Designing a minibinder against ribosomal protein uS8

The surface of the small ribosomal subunit protein uS8 covered by this binder was a patch of strands and loops, with exposed phenylalanines and several lysines, running toward the target's N-terminus. The binder, a 79-residue helical protein, lay across it.

Target sequence: MSLQDPIANFLTSIRNAQKARKKSIFSTYSKIKYEIAKILEKEGYIQNCDLKKKKFFCIKIVLKYFQKQPVIENIKRISKPGLRIYSKKKDIPKIMGGMGIVILSTSKGIMTDKKARKMNLGGEIICSIS

Starting binder: DEEELEEDIEMLRQIIAELRQQLRYVREHGKLDIRDIQFSFPPYLPDPGQLTNEEVYEILIRELEEELREALRRRRRQQ

A model of the two together, with the target as the first chain:
Amino acid sequence: MSLQDPIANFLTSIRNAQKARKKSIFSTYSKIKYEIAKILEKEGYIQNCDLKKKKFFCIKIVLKYFQKQPVIENIKRISKPGLRIYSKKKDIPKIMGGMGIVILSTSKGIMTDKKARKMNLGGEIICSIS
Amino acid sequence: DEEELEEDIEMLRQIIAELRQQLRYVREHGKLDIRDIQFSFPPYLPDPGQLTNEEVYEILIRELEEELREALRRRRRQQ
């Protein structure tokens, strides 16, 4: 029996929407999804993210383009339910020589590789964006 | 307002599609990784221990489809 990977599905929906040049997407809420979306917003990969409340919370993501090209060039799921990937603080990978980001789940929360290095933390490598 | 209604319709369509994908997965495999889907269930659902995961998704989809139908009826009245 394989486990579904809602985080991978979320990242794929962003990737597909950018390839299709959509303005925005909606997804069901989870804390991890929302924390990823907030990091993407802070790092300038999306225009903004908001919570929408109906019978339960949904995440709205407004995608970002520059000169008609997606700002997110590559987005990749790394750690998966069937194969978790962890990194020590000194082994945190850099994407494109530091031009991209890696998002980690640490004991202090979901954060970027830069913040995790500054806080001297390792953790599970969730995804990378460039 | 008219823009808010159109946004609600689009949101409902996308959320329902996501839930149907998850329901299909539950029917095929029996469970989800709960770590990644912590969402606020409607507080009016019966005791979760008395519903299967499949039943929870079916109830949610049914309720959101009714909400979508009502939103579509409102849009028609405004046209």

All structures and outcomes here were computed, not measured. Each trial made swaps in the template, the best design so far, and was compared with it.

The first trial combined I37L and L64M, at binder residues that rested on the target's Pro6 and Phe56, respectively. Predicted affinity held steady, and the template stayed. Leu37 lost its contact while Met64 reached both Lys55 and Phe56, possibly an even trade.

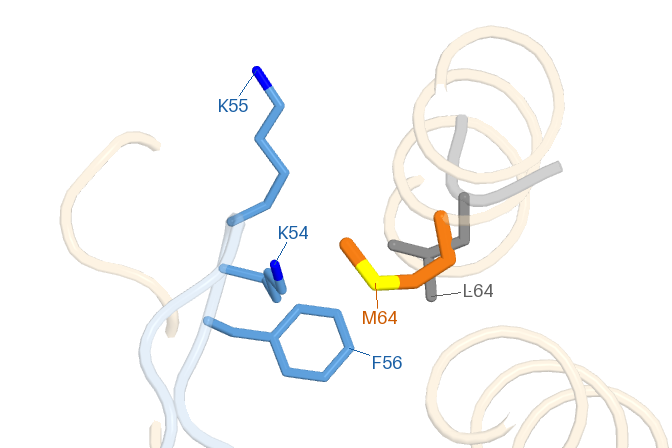
L64M beside Lys54, Lys55 and Phe56, with the old side chain gray, the new one orange and target residues blue. Only one of the repeated predictions is pictured each time, with dashes for its possible hydrogen bonds; a bond that most other predictions lack is treated as absent in the text.

Next came Q14D, R24A, E28V and I37L. Gln14 lay against the target's Ile25 and Phe26, hydrogen-bonding to the latter's backbone. Ile37 touched Pro6, and the other two had no steady contact. Predicted affinity rose, making this the template. Asp14 kept the hydrogen bond and added a salt bridge to Lys22, a plausible but unisolated contribution. The other new residues had no steady partners.

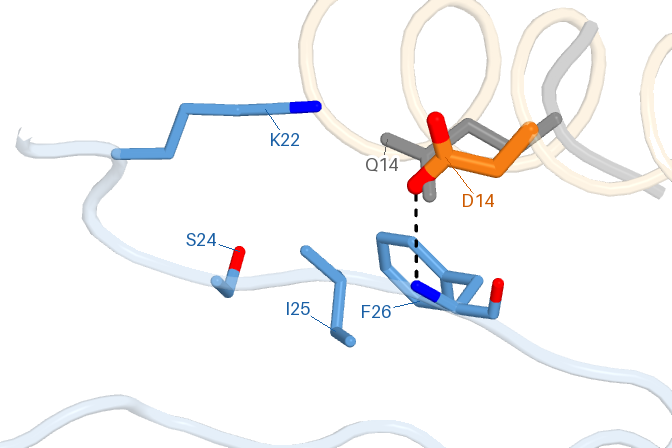
Q14D with the target's Lys22, Ser24, Ile25 and Phe26.

I15N and Y25D followed. Ile15 nestled against the target's Phe26, Ser27, Thr28 and Phe56, and Tyr25 against Leu3 and Gln4. Predicted affinity fell sharply, and no reliable binding arrangement emerged. Polar side chains probably suited these packing sites poorly.

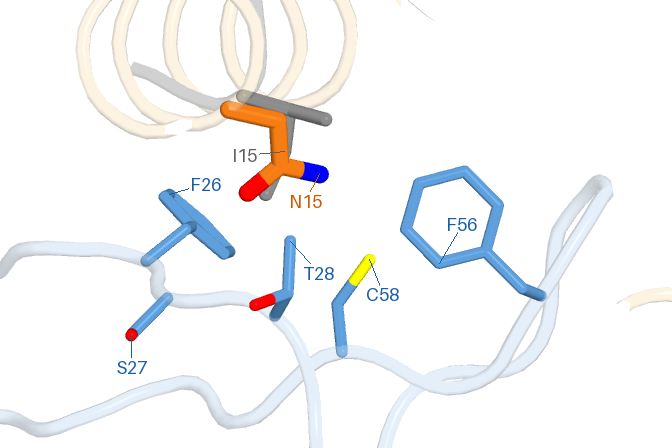
I15N with the target's Phe26, Thr28 and Phe56.

The fourth trial paired E18K with S40F. Glu18 hydrogen-bonded to the target's Ser27 and Thr28 and formed a salt bridge with Lys33, while Ser40 grazed Phe56. A large decrease in predicted affinity followed, and the binder could not be placed with confidence. Lys18 may have repelled Lys33, though the bulky Phe40 could also have interfered.

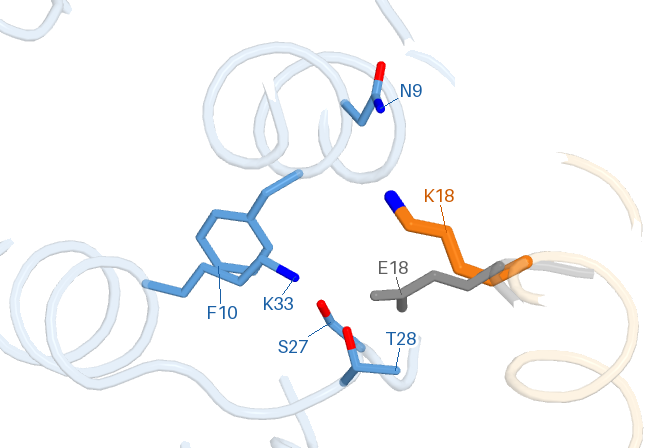
E18K with the target's Ser27, Thr28 and Lys33.

E4Y, I15L, L19R and L32D came together. Besides Ile15's cluster, the old contacts were light touches from Glu4 to the target's Lys54 and Leu19 to Thr28, plus Leu32 against Gln4. Predicted affinity decreased. Arg19 leaned on Thr28, but Leu15 left Phe26, Tyr4 and Asp32 had no steady partners, and salt bridges to Lys22 and Lys54 disappeared. Any of those losses could have mattered.

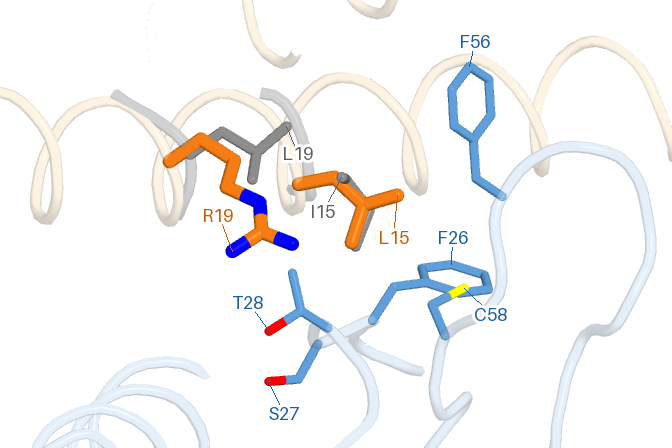
I15L and L19R with the target's Phe26, Thr28 and Phe56.

E7P and L64V replaced a glutamate that met the target's Phe26 and Lys60 and a leucine resting on Phe56. Predicted affinity fell steeply, leaving no trustworthy model of the complex. Proline removed the charge facing Lys60 and may have disturbed the first helix, although valine's share was unknown.

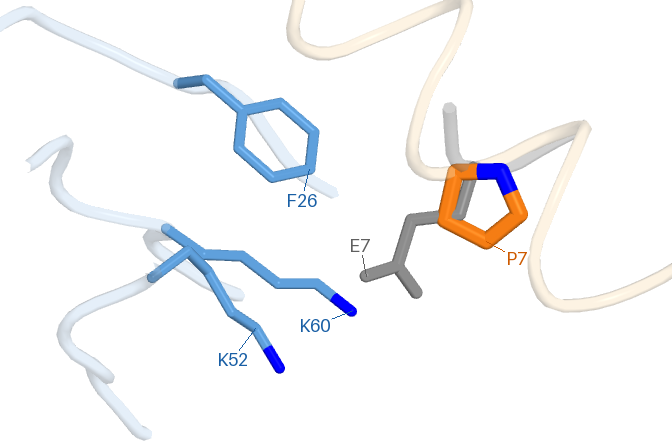
E7P with the target's Phe26, Lys52 and Lys60.

Q38E changed a glutamine that brushed the target's Tyr29. Predicted affinity was essentially unchanged. Glu38 settled against Ser30 without forming a salt bridge, so its charge apparently added little.

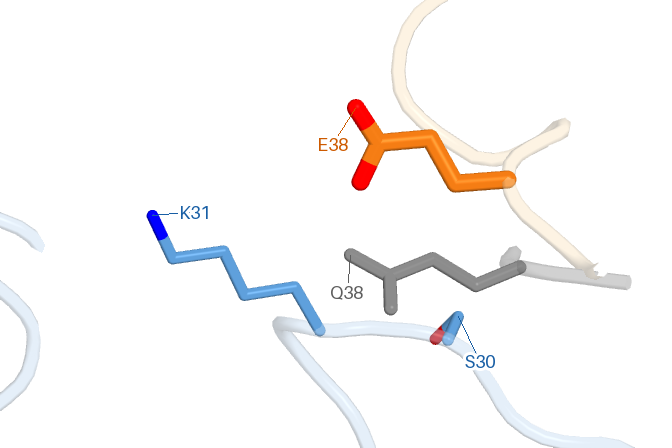
Q38E near the target's Ser30 and Lys31, with the old binder overlaid on the new pose.

L32M altered a binder loop residue lying against the target's Gln4. Predicted affinity stayed level. Methionine, similarly nonpolar, made the same contact.

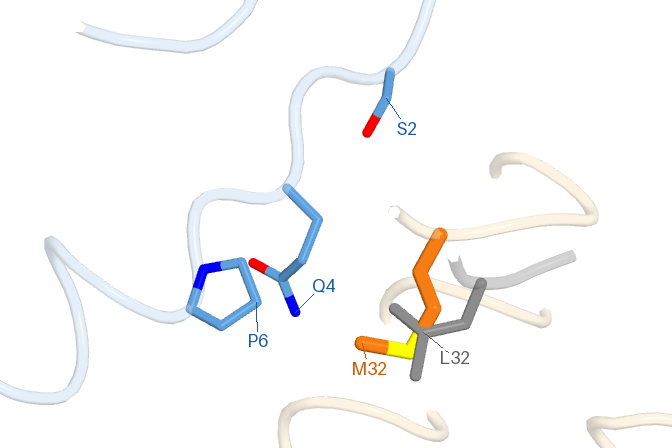
L32M with the target's Ser2, Gln4 and Pro6.

The ninth trial made I15V, Y25F, Q38S and E67D. Ile15 and Tyr25 held their earlier contacts, Gln38 skimmed the target's Tyr29, and Glu67 paired with Lys55. Predicted affinity hardly moved. Val15 retained only Phe56, Phe25 covered Ser2 through Gln4, Ser38 met Pro6, and Asp67 kept the salt bridge. Preserving each side chain's character may have been enough.

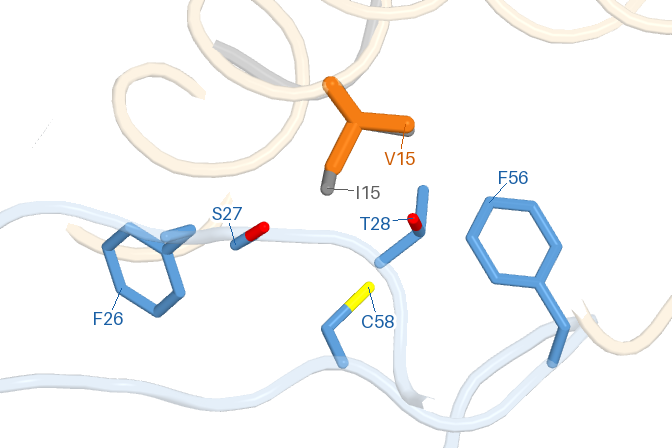
I15V with the target's Phe26, Thr28 and Phe56.

E10M, F39Y, Y44D and L64D were next. Glu10 hydrogen-bonded to the target's Ser24 and touched Phe26, Leu64 sat on Phe56, and Phe39 and Tyr44 grazed Thr28 and Lys55, respectively. Predicted affinity fell. Met10 lost the hydrogen bond, Tyr39 and Asp44 had no steady contacts, and Asp64 traded Phe56 for a salt bridge with Lys55. That bridge may not have repaid the lost packing.

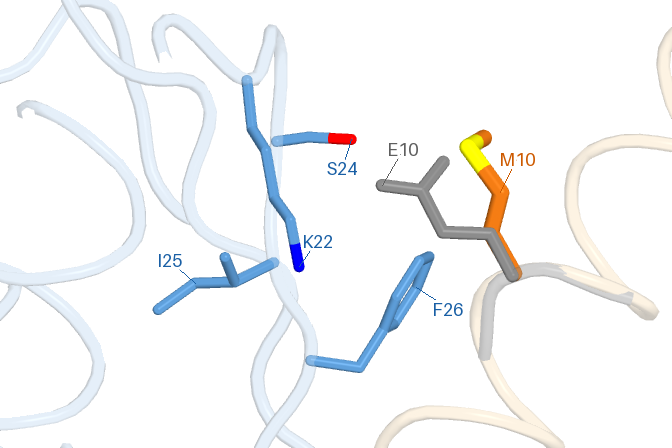
E10M with the target's Lys22, Ser24 and Phe26.

L19A shortened a leucine that only just reached the target's Thr28. Predicted affinity decreased, and Ala19 had no steady contact. So small a loss at the interface hardly explained the result. Perhaps leucine also supported the binder's fold.

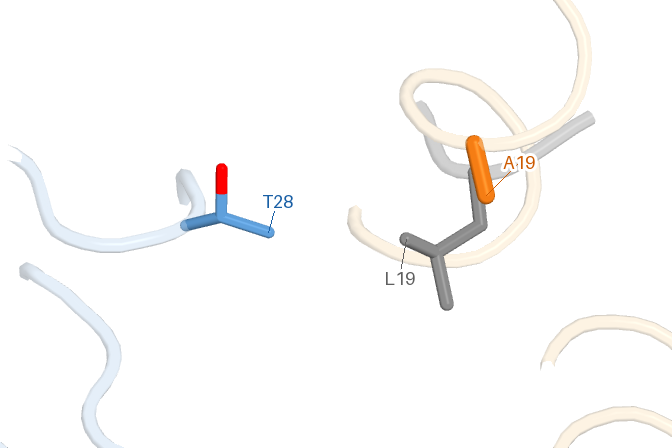
L19A beside the target's Thr28.

F39Y was then tried alone, on the phenylalanine skirting the target's Thr28. Predicted affinity increased, and this became the template. Tyr39 rested against Tyr29, a new contact that may have explained the gain.

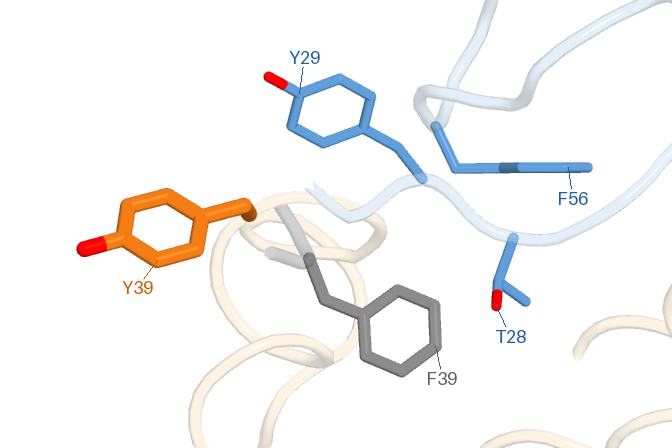
F39Y with the target's Thr28, Tyr29 and Phe56.

E7T and E18A replaced two glutamates. Glu7 touched the target's Phe26 and bridged Lys52 and Lys60, while Glu18 engaged Ser27, Thr28 and Lys33. Predicted affinity fell a long way. Thr7 kept only Phe26 and Ala18 scarcely reached Thr28, suggesting that one or both polar networks mattered greatly.

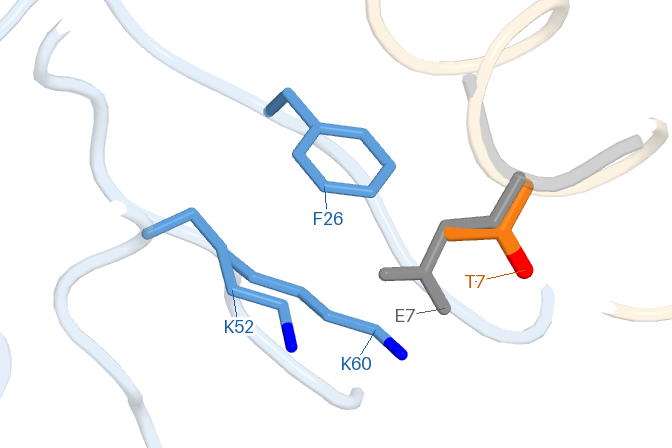
E7T with the target's Phe26, Lys52 and Lys60.

E7G and E10D changed the same Glu7, along with Glu10 and its hold on the target's Ser24 and Phe26. The result was a large decrease in predicted affinity. Both replacements merely grazed Phe26, and the binder's Phe41 left Phe56. Lost salt bridges, shorter reach and glycine's tendency to loosen helices were all plausible causes.

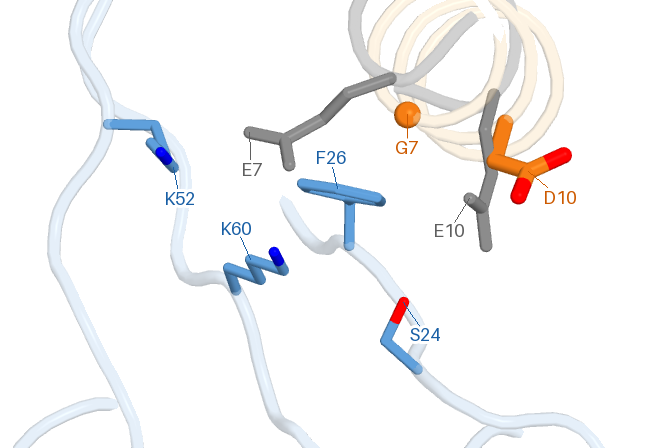
E7G and E10D with the target's Ser24, Phe26, Lys52 and Lys60.

D8Q, Q21A, Q22F and F41Y followed. Asp8 paired with the target's Lys54, Gln21 and Gln22 brushed Asn9 and Gln4, respectively, and Phe41 lay on Phe56. Predicted affinity fell. Ala21 found Met1 and Phe22 found Leu3, but Gln8 and Tyr41 lost their partners, which probably outweighed those additions.

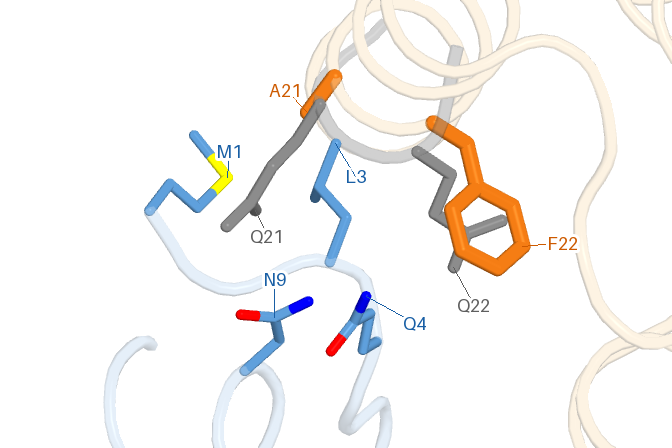
Q21A and Q22F with the target's Met1, Leu3, Gln4 and Asn9.

M11F and Y44E replaced a methionine set among the target's Phe26, Phe56 and Cys58 and a tyrosine skimming Lys55. Predicted affinity decreased sharply. Phe11 kept those neighbours and added Lys54, and Glu44 still only skimmed Lys55. However, the binder shifted and its Glu7 lost the bridge to Lys52, suggesting that the rigid ring fitted poorly.

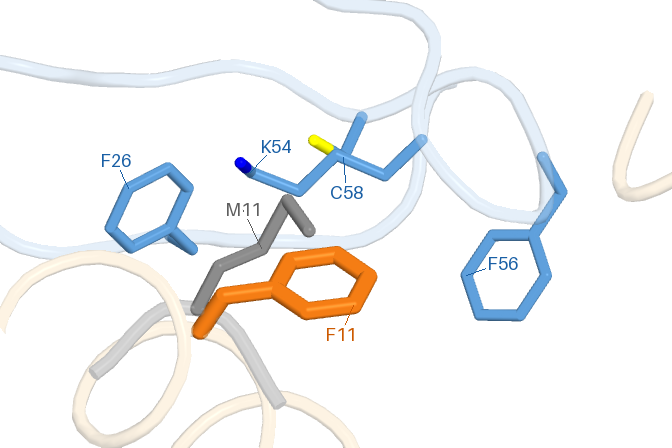
M11F with the target's Phe26, Lys54, Phe56 and Cys58.

E18D and Y39R altered the glutamate bound to the target's Ser27, Thr28 and Lys33 and the tyrosine against Tyr29. Predicted affinity rose substantially, and both swaps entered the template. Asp18 kept the whole network, while Arg39 just brushed Phe57. The binder's Leu19 and Gln22 now engaged Thr28, and Gln21 met Asn9, though a few contacts lapsed elsewhere. The shorter acid may have drawn the helix closer, but neither swap was tested alone.

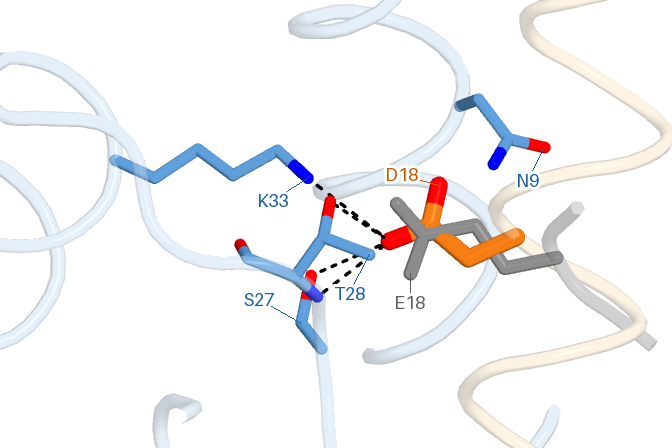
E18D with the target's Asn9, Ser27, Thr28 and Lys33.

D8E, D18Q, Q21Y and Y44L came next. Asp8 paired with the target's Lys54, Asp18 held its network, Gln21 contacted Gln4 and Asn9, and Tyr44 rested on Phe56. Predicted affinity decreased. Tyr21 added Leu3 and Gln18 retained hydrogen bonds, but the Lys33 bridge vanished, and Glu8 and Leu44 lost their contacts. The missing charge pairs were a likely cost.

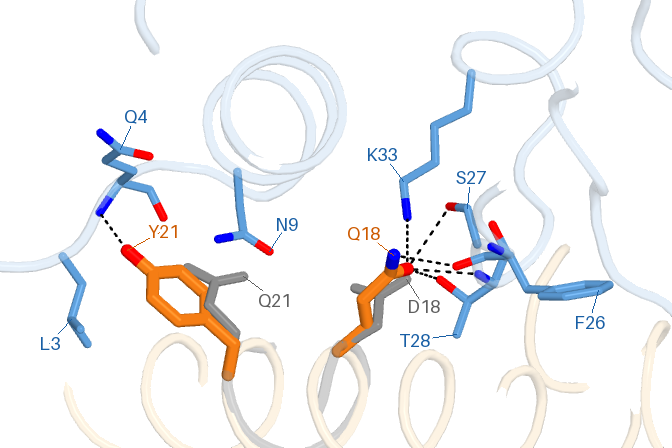
D18Q and Q21Y with the target's Leu3, Gln4, Asn9, Ser27, Thr28 and Lys33.

The best design came from the seventeenth trial and carried Q14D, E18D, R24A, E28V, I37L and F39R. Its predicted affinity had risen far above the start's, and its interface was modelled with confidence.

Final binder: DEEELEEDIEMLRDIIADLRQQLAYVRVHGKLDIRDLQRSFPPYLPDPGQLTNEEVYEILIRELEEELREALRRRRRQQ

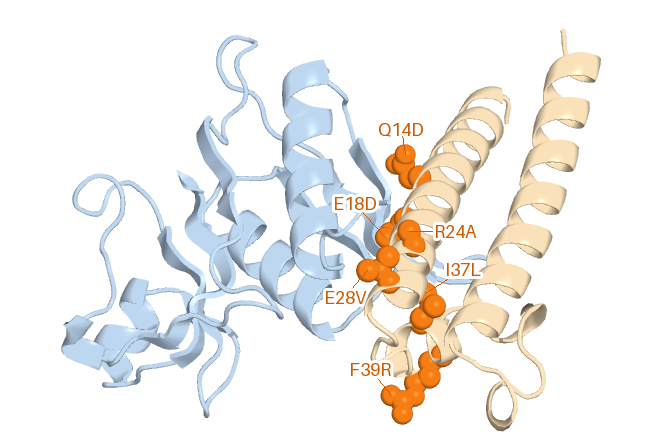
The final complex, with the target pale blue, the binder pale orange and side chains that differ from the start as orange spheres.

The predictions favored a first helix with a nonpolar centre flanked by acids. Met11 and Ile15 covered the target's Phe26, Phe56 and Cys58, with valine tolerated at 15. Leu19 did better than alanine beside Thr28, and Tyr25 or phenylalanine suited the target's N-terminus. The binder's Phe41, Tyr44 and Leu64 also surrounded Phe56. Among the acids, Glu7 faced the target's Lys52 and Lys60, Asp8 faced Lys54, and Asp18 linked Ser27, Thr28 and Lys33, while Asp14 hydrogen-bonded to Phe26's backbone.

The predictions disfavored removing the acid at binder position 7 or 18, putting a polar residue at 15 or 25, and forcing a ring into 11. Those lessons all came from combined swaps, so they said more about the overall pattern than about any one residue.